Mutational analysis of a nanobody against a Nitrosotenuis protein

A tyrosine at the end of a helix was the most distinctive residue of the site studied on the Nitrosopumilus output domain-containing protein from Nitrosotenuis. It offered an aromatic ring and a hydroxyl group on a largely helical surface, alongside aliphatic side chains, a glutamate and an arginine.

Target sequence: MVRISDEIERDVIHLIVEKRLFSISKQTCDLVGNRLQEKYGCYFDKCLEHPEYLLDILSEAYGASAKNIVNQILDDLEQLSITPKIESFQTRLTKFVS

Starting nanobody (VHH): QVQLVESGGGLVQAGGSLRLSCAASGISLIFFNVAWYRQDPGKQRALVARITTDGSTDYDDSVKGRFTISRDNAKNTVHLQMNSLKPEDTAVYYCNAVTVDGIANYWGQGTQVTVSS

Modelled complex:
């Protein structure tokens, strides 16, 4: 059973990640989403609880340059109200780019 | 560490064939437009063939009908089948992988192709 606040947090992270990738191109967004489905059986909606899945796919897609994309996502997150789960997600991404 | 490693070059007589391979590690080529470039001494690298992430291909006019670029996503490789080779095809051939947005752009070290008359 998913609580309403958990669902909202997943939706916010899903939209931020998807919007960032779509801003690069629709093709990039589709390729990353498809790869998440193929490798992990999920989509952007699980990035909140499994940031490591997203980071793995971004590493496949960009190699060393993946940190540029992750920094852009972190910038997008700066304007959000911070819950413990969103803070944990930000911390994991910050560790990746450090 | 990202690496692109070219192989399959060598010496061949005119009219012969070679198959170049580009093997990637540290990235997945499904995300990349991949191209083969050639370089003559003292010149800039020139595009020979390109395959996009969606499988579309593009060729320099001088190689159309003789060369075929293909990708094998399962093996994380891209190939250039070079048929009906001419002495003018002699060059160092480089593999290039670039994302649609250009943010990630990688080059191999090249493989020599030499076509004798």
């Amino acid at each position: 059973m998913v609580r309403i606040s958990d669902e909202i947090e997943r939706d916010v992270i899903h939209l931020i990640v998807e919007k960032r990738l779509f801003s690069i191109s629709k093709q990039t967004c589709d390729l990353v989403g498809n790869r998440l489905q193929e490798k992990y059986g999920c989509y952007f909606d699980k990035c909140l609880e499994h940031p490591e899945y997203l980071l793995d796919i971004l590493s496949e897609a960009y190699g060393a340059s993946a940190k540029n994309i992750v920094n852009q996502i972190l910038d997008d997150l700066e304007q959000l109200s911070i819950t413990p789960k969103i803070e944990s997600f930000q911390t994991r991404l910050t560790k990746f780019v450090s | 560490q990202v690496q692109l490693v070219e192989s399959g070059g060598g010496l061949v007589q005119a009219g012969g064939s070679l198959r170049l391979s580009c093997a990637a590690s540290g990235i997945s080529l499904i995300f990349f437009n991949v191209a083969w470039y050639r370089q003559d001494p003292g010149k800039q690298r020139a595009l020979v063939a390109r395959i996009t992430t969606d499988g579309s291909t593009d060729y320099d006019d001088s190689v159309k009908g003789r060369f075929t670029i293909s990708r094998d996503n399962a093996k994380n490789t891209v190939h250039l089948q070079m048929n009906s080779l001419k002495p003018e095809d002699t060059a160092v051939y480089y593999c290039n992988a670039v994302t649609v947005d250009g943010i990630a752009n990688y080059w191999g070290q090249g493989t020599q192709v030499t076509v004798s008359s």

All structures and binding changes described here were computed, and none was measured. Residues are numbered sequentially along each chain, not by an antibody scheme. Initially, the binder's CDR1 loop lay against the target around Glu60 and Ala61, and its CDR3 loop around Tyr62. Each variant was made from, and compared with, the incumbent, the best design up to that point.

1. The first variant carried lysine in place of Ser28, tryptophan in place of Ile30 and histidine in place of Phe32 in CDR1, with valine in place of Thr53 in CDR2. The original CDR1 residues touched target Glu60, Arg35 and Ala61, respectively, while the threonine hydrogen-bonded to target Gln27 and touched target Leu31. Computed binding went up, and this variant became the incumbent. Trp30 spread across target Leu31, Val32, Arg35, Ile57, Glu60 and Ala61, partly taking over from binder Phe31, and hydrogen-bonded to Glu60. His32 formed a hydrogen bond to the backbone of target Ala61, Lys28 kept the serine's backbone bond to Glu60, and Val53 only grazed the target. An indole, broadly nonpolar but able to donate a hydrogen bond, plausibly suited this patch, although the gain could not be assigned to any one mutation.

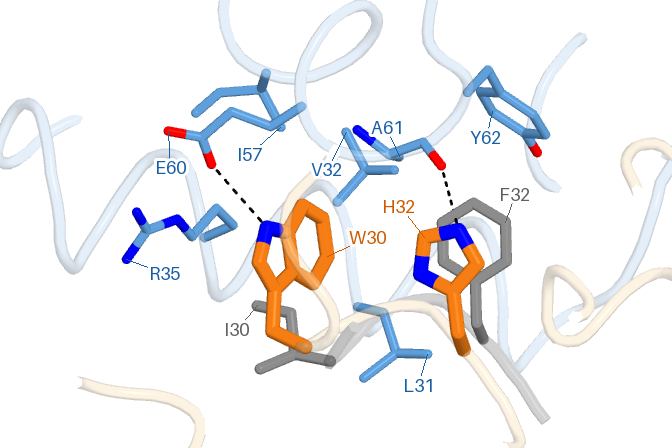
Tryptophan in place of Ile30 and histidine in place of Phe32, near target Arg35, Glu60 and Ala61, with old side chains gray, new ones orange and target residues blue. Throughout, dashed lines are the polar contacts of just the one model drawn; the discussion ignores those that don't recur across predictions.

2. Proline was introduced in place of Asp101, a CDR3 residue that rested against target Ile24 and Tyr62 and hydrogen-bonded to Thr28 and Tyr62. Predicted affinity decreased sharply, and the complex could not be modelled reliably. Loss of the carboxylate, which could accept bonds from both target hydroxyls, was a likely cause.

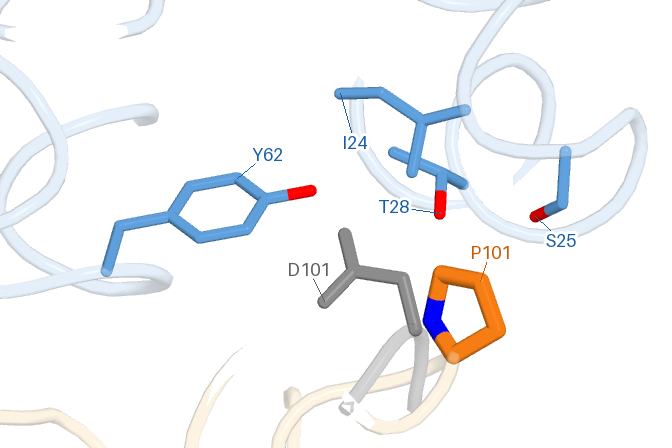
Proline in place of Asp101, near target Ile24, Thr28 and Tyr62.

3. This variant combined serine in place of Lys28, isoleucine in place of Trp30, leucine in place of His32 and threonine in place of Val53. The outgoing CDR1 residues hydrogen-bonded to target Glu60 or Ala61, whereas the valine made little contact. The variant was predicted to bind far more weakly and gave no dependable structure. It amounted to the starting design with leucine at position 32, so it probably suffered from giving up the tryptophan and histidine interactions.

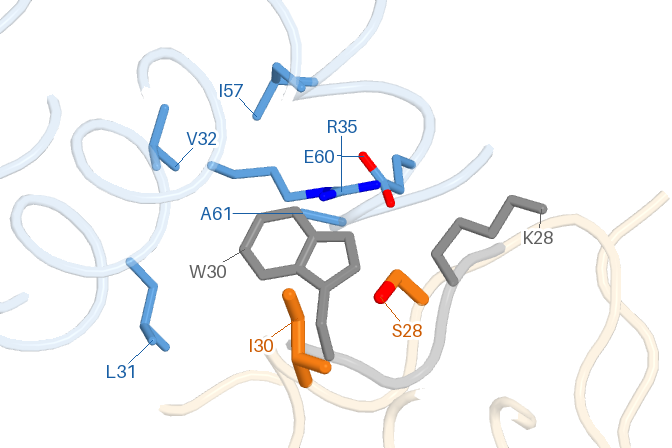
Isoleucine in place of Trp30 and serine in place of Lys28, near target Arg35, Ile57 and Glu60.

4. Phenylalanine was tried in place of Leu29, a CDR1 residue with no persistent target contact. The mutation was predicted to boost binding and was carried forward. The new ring made no persistent contact either, so the interface offered no explanation, though an effect on loop shape was possible.

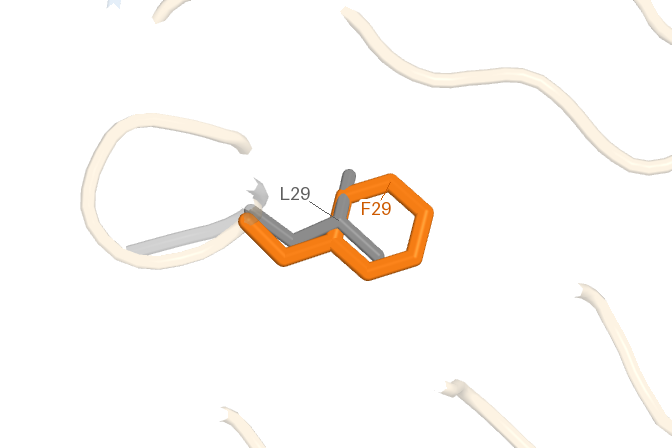
Phenylalanine in place of Leu29, with no target residue near enough to draw.

5. Leucine was put in place of Phe31, which lay in CDR1 against target Thr28, Leu31, Ala61 and Tyr62. Predicted affinity increased, making this variant the incumbent. The leucine kept these contacts except Thr28, while binder Ile27 gained contact with target Glu60 and binder Ala104 with target Tyr62. A smaller hydrophobic side chain may have let both loops settle closer.

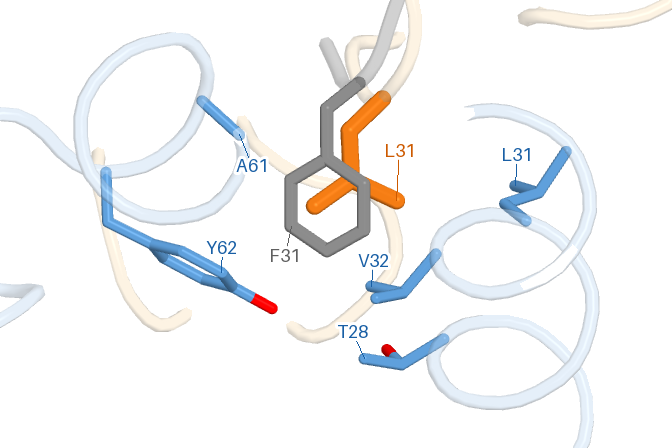
Leucine in place of Phe31, near target Thr28, Leu31, Ala61 and Tyr62.

6. The next mutation was leucine in place of Trp30, whose indole covered the target patch around Val32 and Ile57 and bonded to Glu60. Computed binding went down steeply. The leucine merely brushed target Arg35, and the binder's Leu31 lost contact with the target's Leu31 and Tyr62. Hydrophobicity alone appeared insufficient without the indole's reach and hydrogen bond.

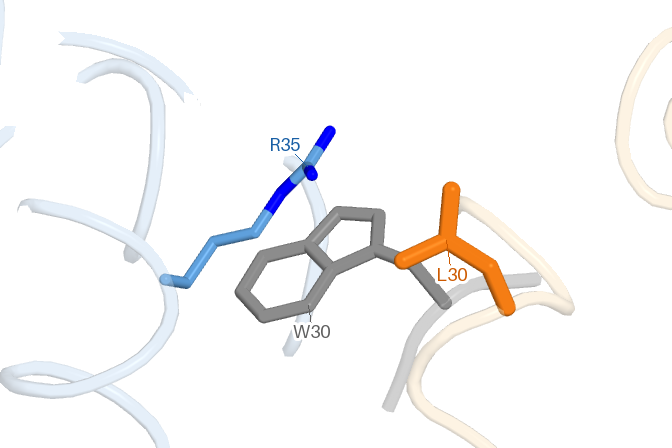
Leucine in place of Trp30, near target Arg35, with the old binder superimposed on the new pose.

7. Arginine was tested in place of Lys28, which leaned on target Glu60 and shared a backbone hydrogen bond with it. Predicted affinity was essentially unchanged, and lysine was retained. Arginine preserved both interactions, though its positive charge came near target Arg35. The tolerance was consistent with a main-chain bond that either residue could supply.

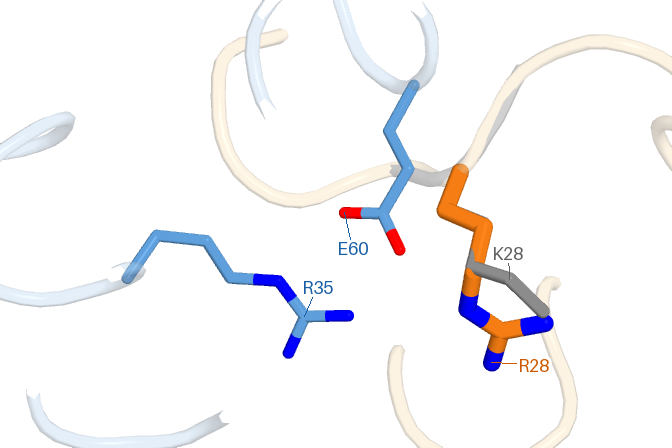
Arginine in place of Lys28, near target Arg35 and Glu60.

8. CDR3 received histidine in place of Thr99, alanine in place of Val100, asparagine in place of Asp101 and phenylalanine in place of Tyr106. The valine had touched target Gln27 and Leu31, and the others all engaged target Tyr62. Together the mutations were predicted to diminish binding greatly. No trustworthy complex emerged, and although disruption around the target tyrosine seemed likely, the individual effects could not be separated.

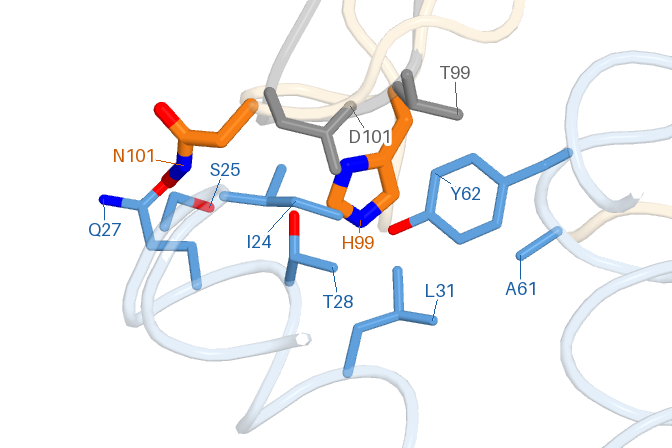
Asparagine in place of Asp101 and histidine in place of Thr99, near target Ile24, Thr28 and Tyr62.

9. Arginine was introduced in place of Thr99, which sat against target Tyr62. This variant was predicted to bind much more weakly, and its placement on the target was uncertain. A long, charged side chain may not have fitted the space occupied by the compact threonine.

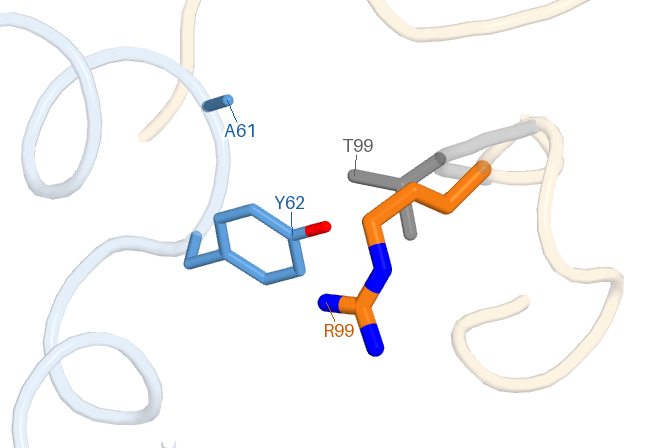
Arginine in place of Thr99, near target Ala61 and Tyr62.

10. Proline was tried in place of Val100, the CDR3 residue touching target Gln27 and Leu31. Predicted affinity decreased markedly. The proline made only glancing contact with target Thr28, while binder Asp101 lost its hydrogen bond to that threonine and binder Ile103 parted from target Ile24. The constrained backbone had probably displaced its neighbours in the loop.

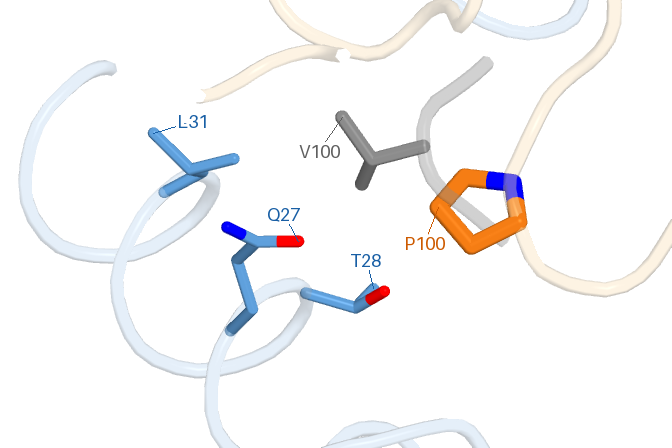
Proline in place of Val100, near target Gln27, Thr28 and Leu31.

11. This variant had asparagine in place of Tyr106, which hydrogen-bonded from CDR3 to the backbone of target Tyr62. Computed binding stayed about level, and the incumbent was kept. The shorter asparagine made no lasting target contact, suggesting that the lost bond had contributed little overall.

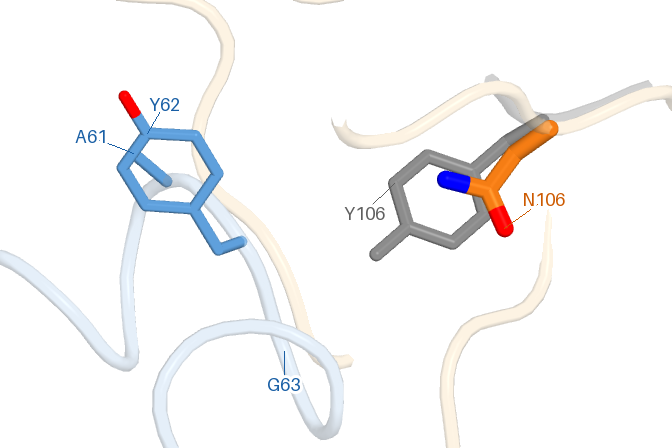
Asparagine in place of Tyr106, near target Ala61, Tyr62 and Gly63.

12. Phenylalanine was put in place of Asp101, the hydrogen-bonding partner of target Thr28 and Tyr62. Computed binding went down by a wide margin, with no reliable structure to inspect. Any packing offered by an aromatic ring apparently could not substitute for the small polar side chain.

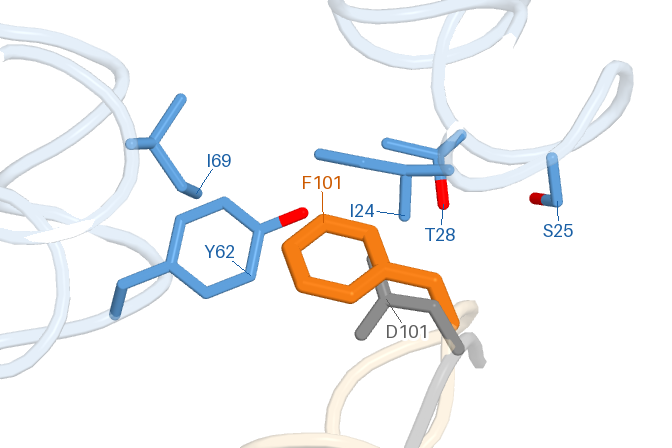
Phenylalanine in place of Asp101, superimposed on the earlier pose near target Ile24, Thr28 and Tyr62.

13. Lysine was tested in place of Ala104, a small CDR3 residue abutting target Tyr62. The mutation was predicted to diminish binding severely. The lysine found no stable partner, the nanobody shifted, and binder Asp101 and Ile103 lost their packing against target Tyr62 and Ile24, respectively. There seemed to be little room for a long, charged residue here.

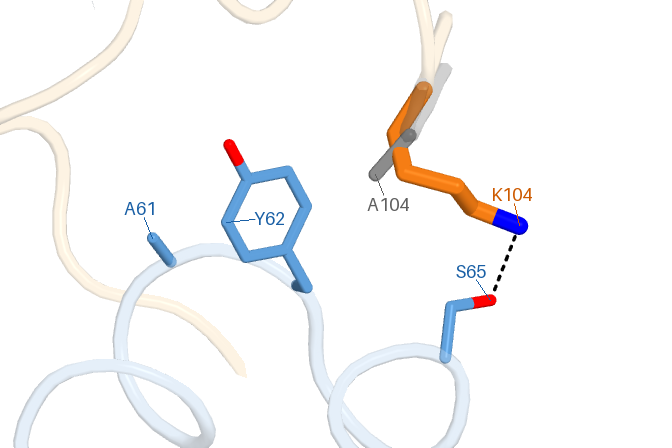
Lysine in place of Ala104, near target Ala61, Tyr62 and Ser65.

14. The binder next carried proline in place of Lys28, arginine in place of Leu31, serine in place of Asp101 and leucine in place of Ile103. The lysine had bonded to target Glu60, and the others all touched target Tyr62. Predicted affinity decreased greatly, and the binding geometry was left unresolved. Lost hydrogen bonds or a charge among nonpolar contacts could have been responsible, but this variant did not distinguish them.

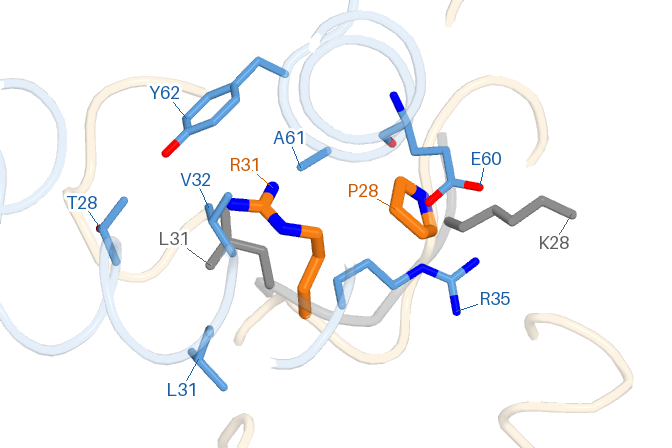
Arginine in place of binder Leu31 and proline in place of Lys28, superimposed on the earlier pose near target Glu60, Ala61 and Tyr62.

15. Proline was introduced in place of Ile103, which spanned target Ile24 and Tyr62. The variant was predicted to bind far more weakly. The proline held no consistent contact, and binder Asp101 lost its interactions with target Tyr62 while gaining a bond to target Ser25. The isoleucine thus appeared both to supply nonpolar surface and to help position the aspartate.

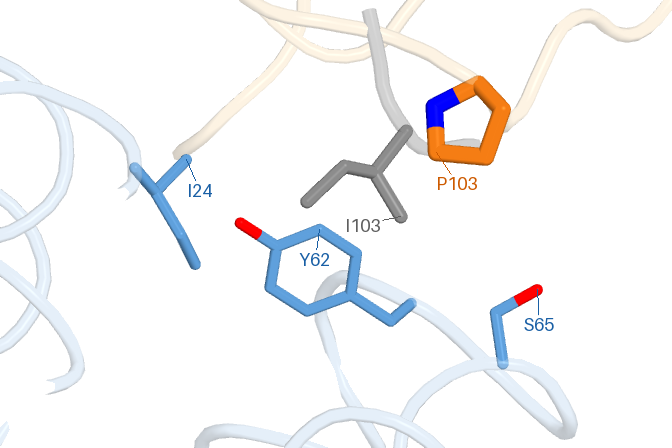
Proline in place of Ile103, near target Ile24, Tyr62 and Ser65.

16. Proline in place of Lys28, the backbone partner of target Glu60, was then examined alone. Computed binding went down substantially. The proline still touched Glu60, but the backbone hydrogen bond was gone, and new bonds from binder Tyr106 to the target backbone at Ala61 and Gly63 did not compensate. Proline lacks the amide hydrogen of serine, lysine and arginine, which probably explained the difference.

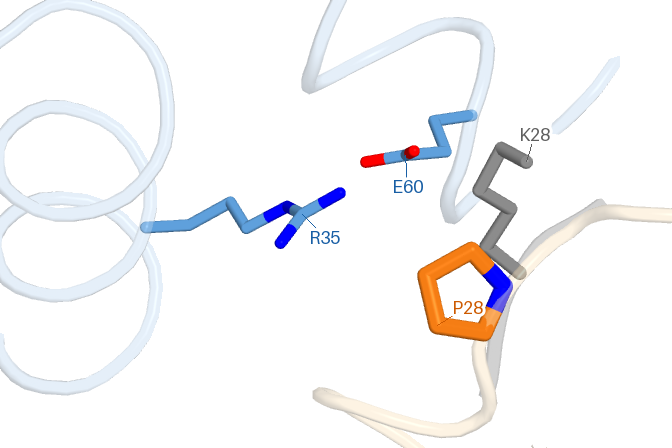
Proline in place of Lys28, near target Arg35 and Glu60.

17. Methionine was tried in place of Asp101, which touched target Ile24 and bonded to Thr28 and Tyr62. Predicted affinity decreased sharply, and no credible complex was obtained. Since flexible methionine fared like proline and phenylalanine, the missing carboxylate was the simplest shared explanation.

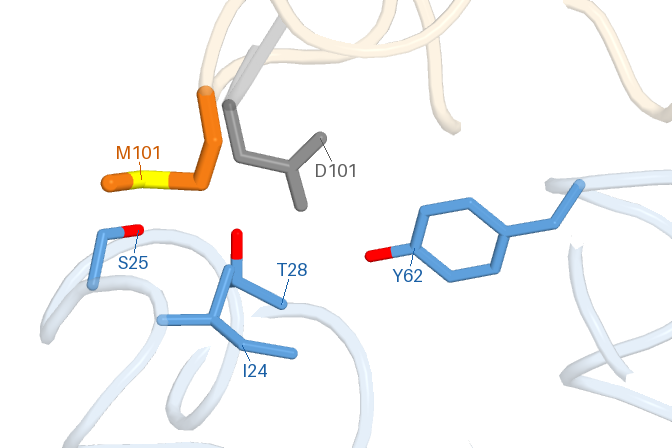
Methionine in place of Asp101, superimposed on the earlier pose near target Ile24, Thr28 and Tyr62.

The best design overall was variant 5, which had accumulated Lys28, Phe29, Trp30, Leu31, His32 and Val53. It was predicted to bind far more tightly than the starting nanobody, and its interface was modelled with confidence.

Final sequence: QVQLVESGGGLVQAGGSLRLSCAASGIKFWLHNVAWYRQDPGKQRALVARITVDGSTDYDDSVKGRFTISRDNAKNTVHLQMNSLKPEDTAVYYCNAVTVDGIANYWGQGTQVTVSS

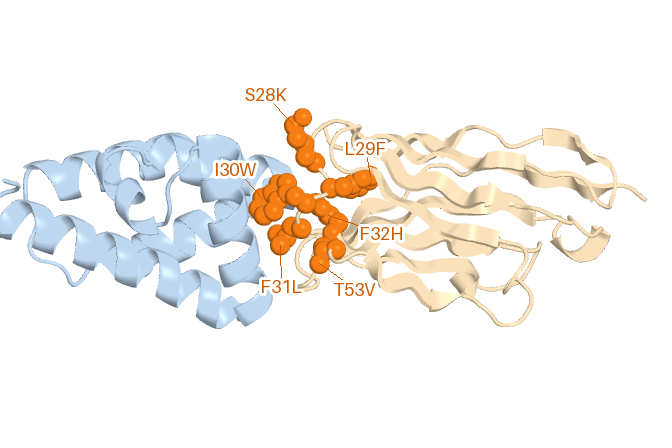
The final complex, with the target pale blue, the binder pale orange and side chains that differ from the start as orange spheres.

The predictions favored a binder that engaged this target through both CDR1 and CDR3. In CDR1, they favored tryptophan at position 30 to cover the target patch of Leu31, Val32 and Ile57 and bond to Glu60, and leucine over phenylalanine at position 31. Binder position 28 accepted lysine or arginine, with its backbone bonded to target Glu60. Histidine at position 32 bonded to the backbone of target Ala61 but was never tested alone, and phenylalanine at position 29 helped without a steady contact.

In CDR3, the predictions favored keeping the original residues around target Tyr62: aspartate at position 101 to bridge the hydroxyls of target Thr28 and Tyr62, branched nonpolar residues at 100 and 103, and compact ones at 99 and 104. The hydrogen bond from binder Tyr106 appeared dispensable. The changes to avoid were proline at binder positions 28, 100, 101 and 103, long basic side chains at 99 and 104, nonpolar replacements for Asp101, and a smaller aliphatic residue in place of Trp30.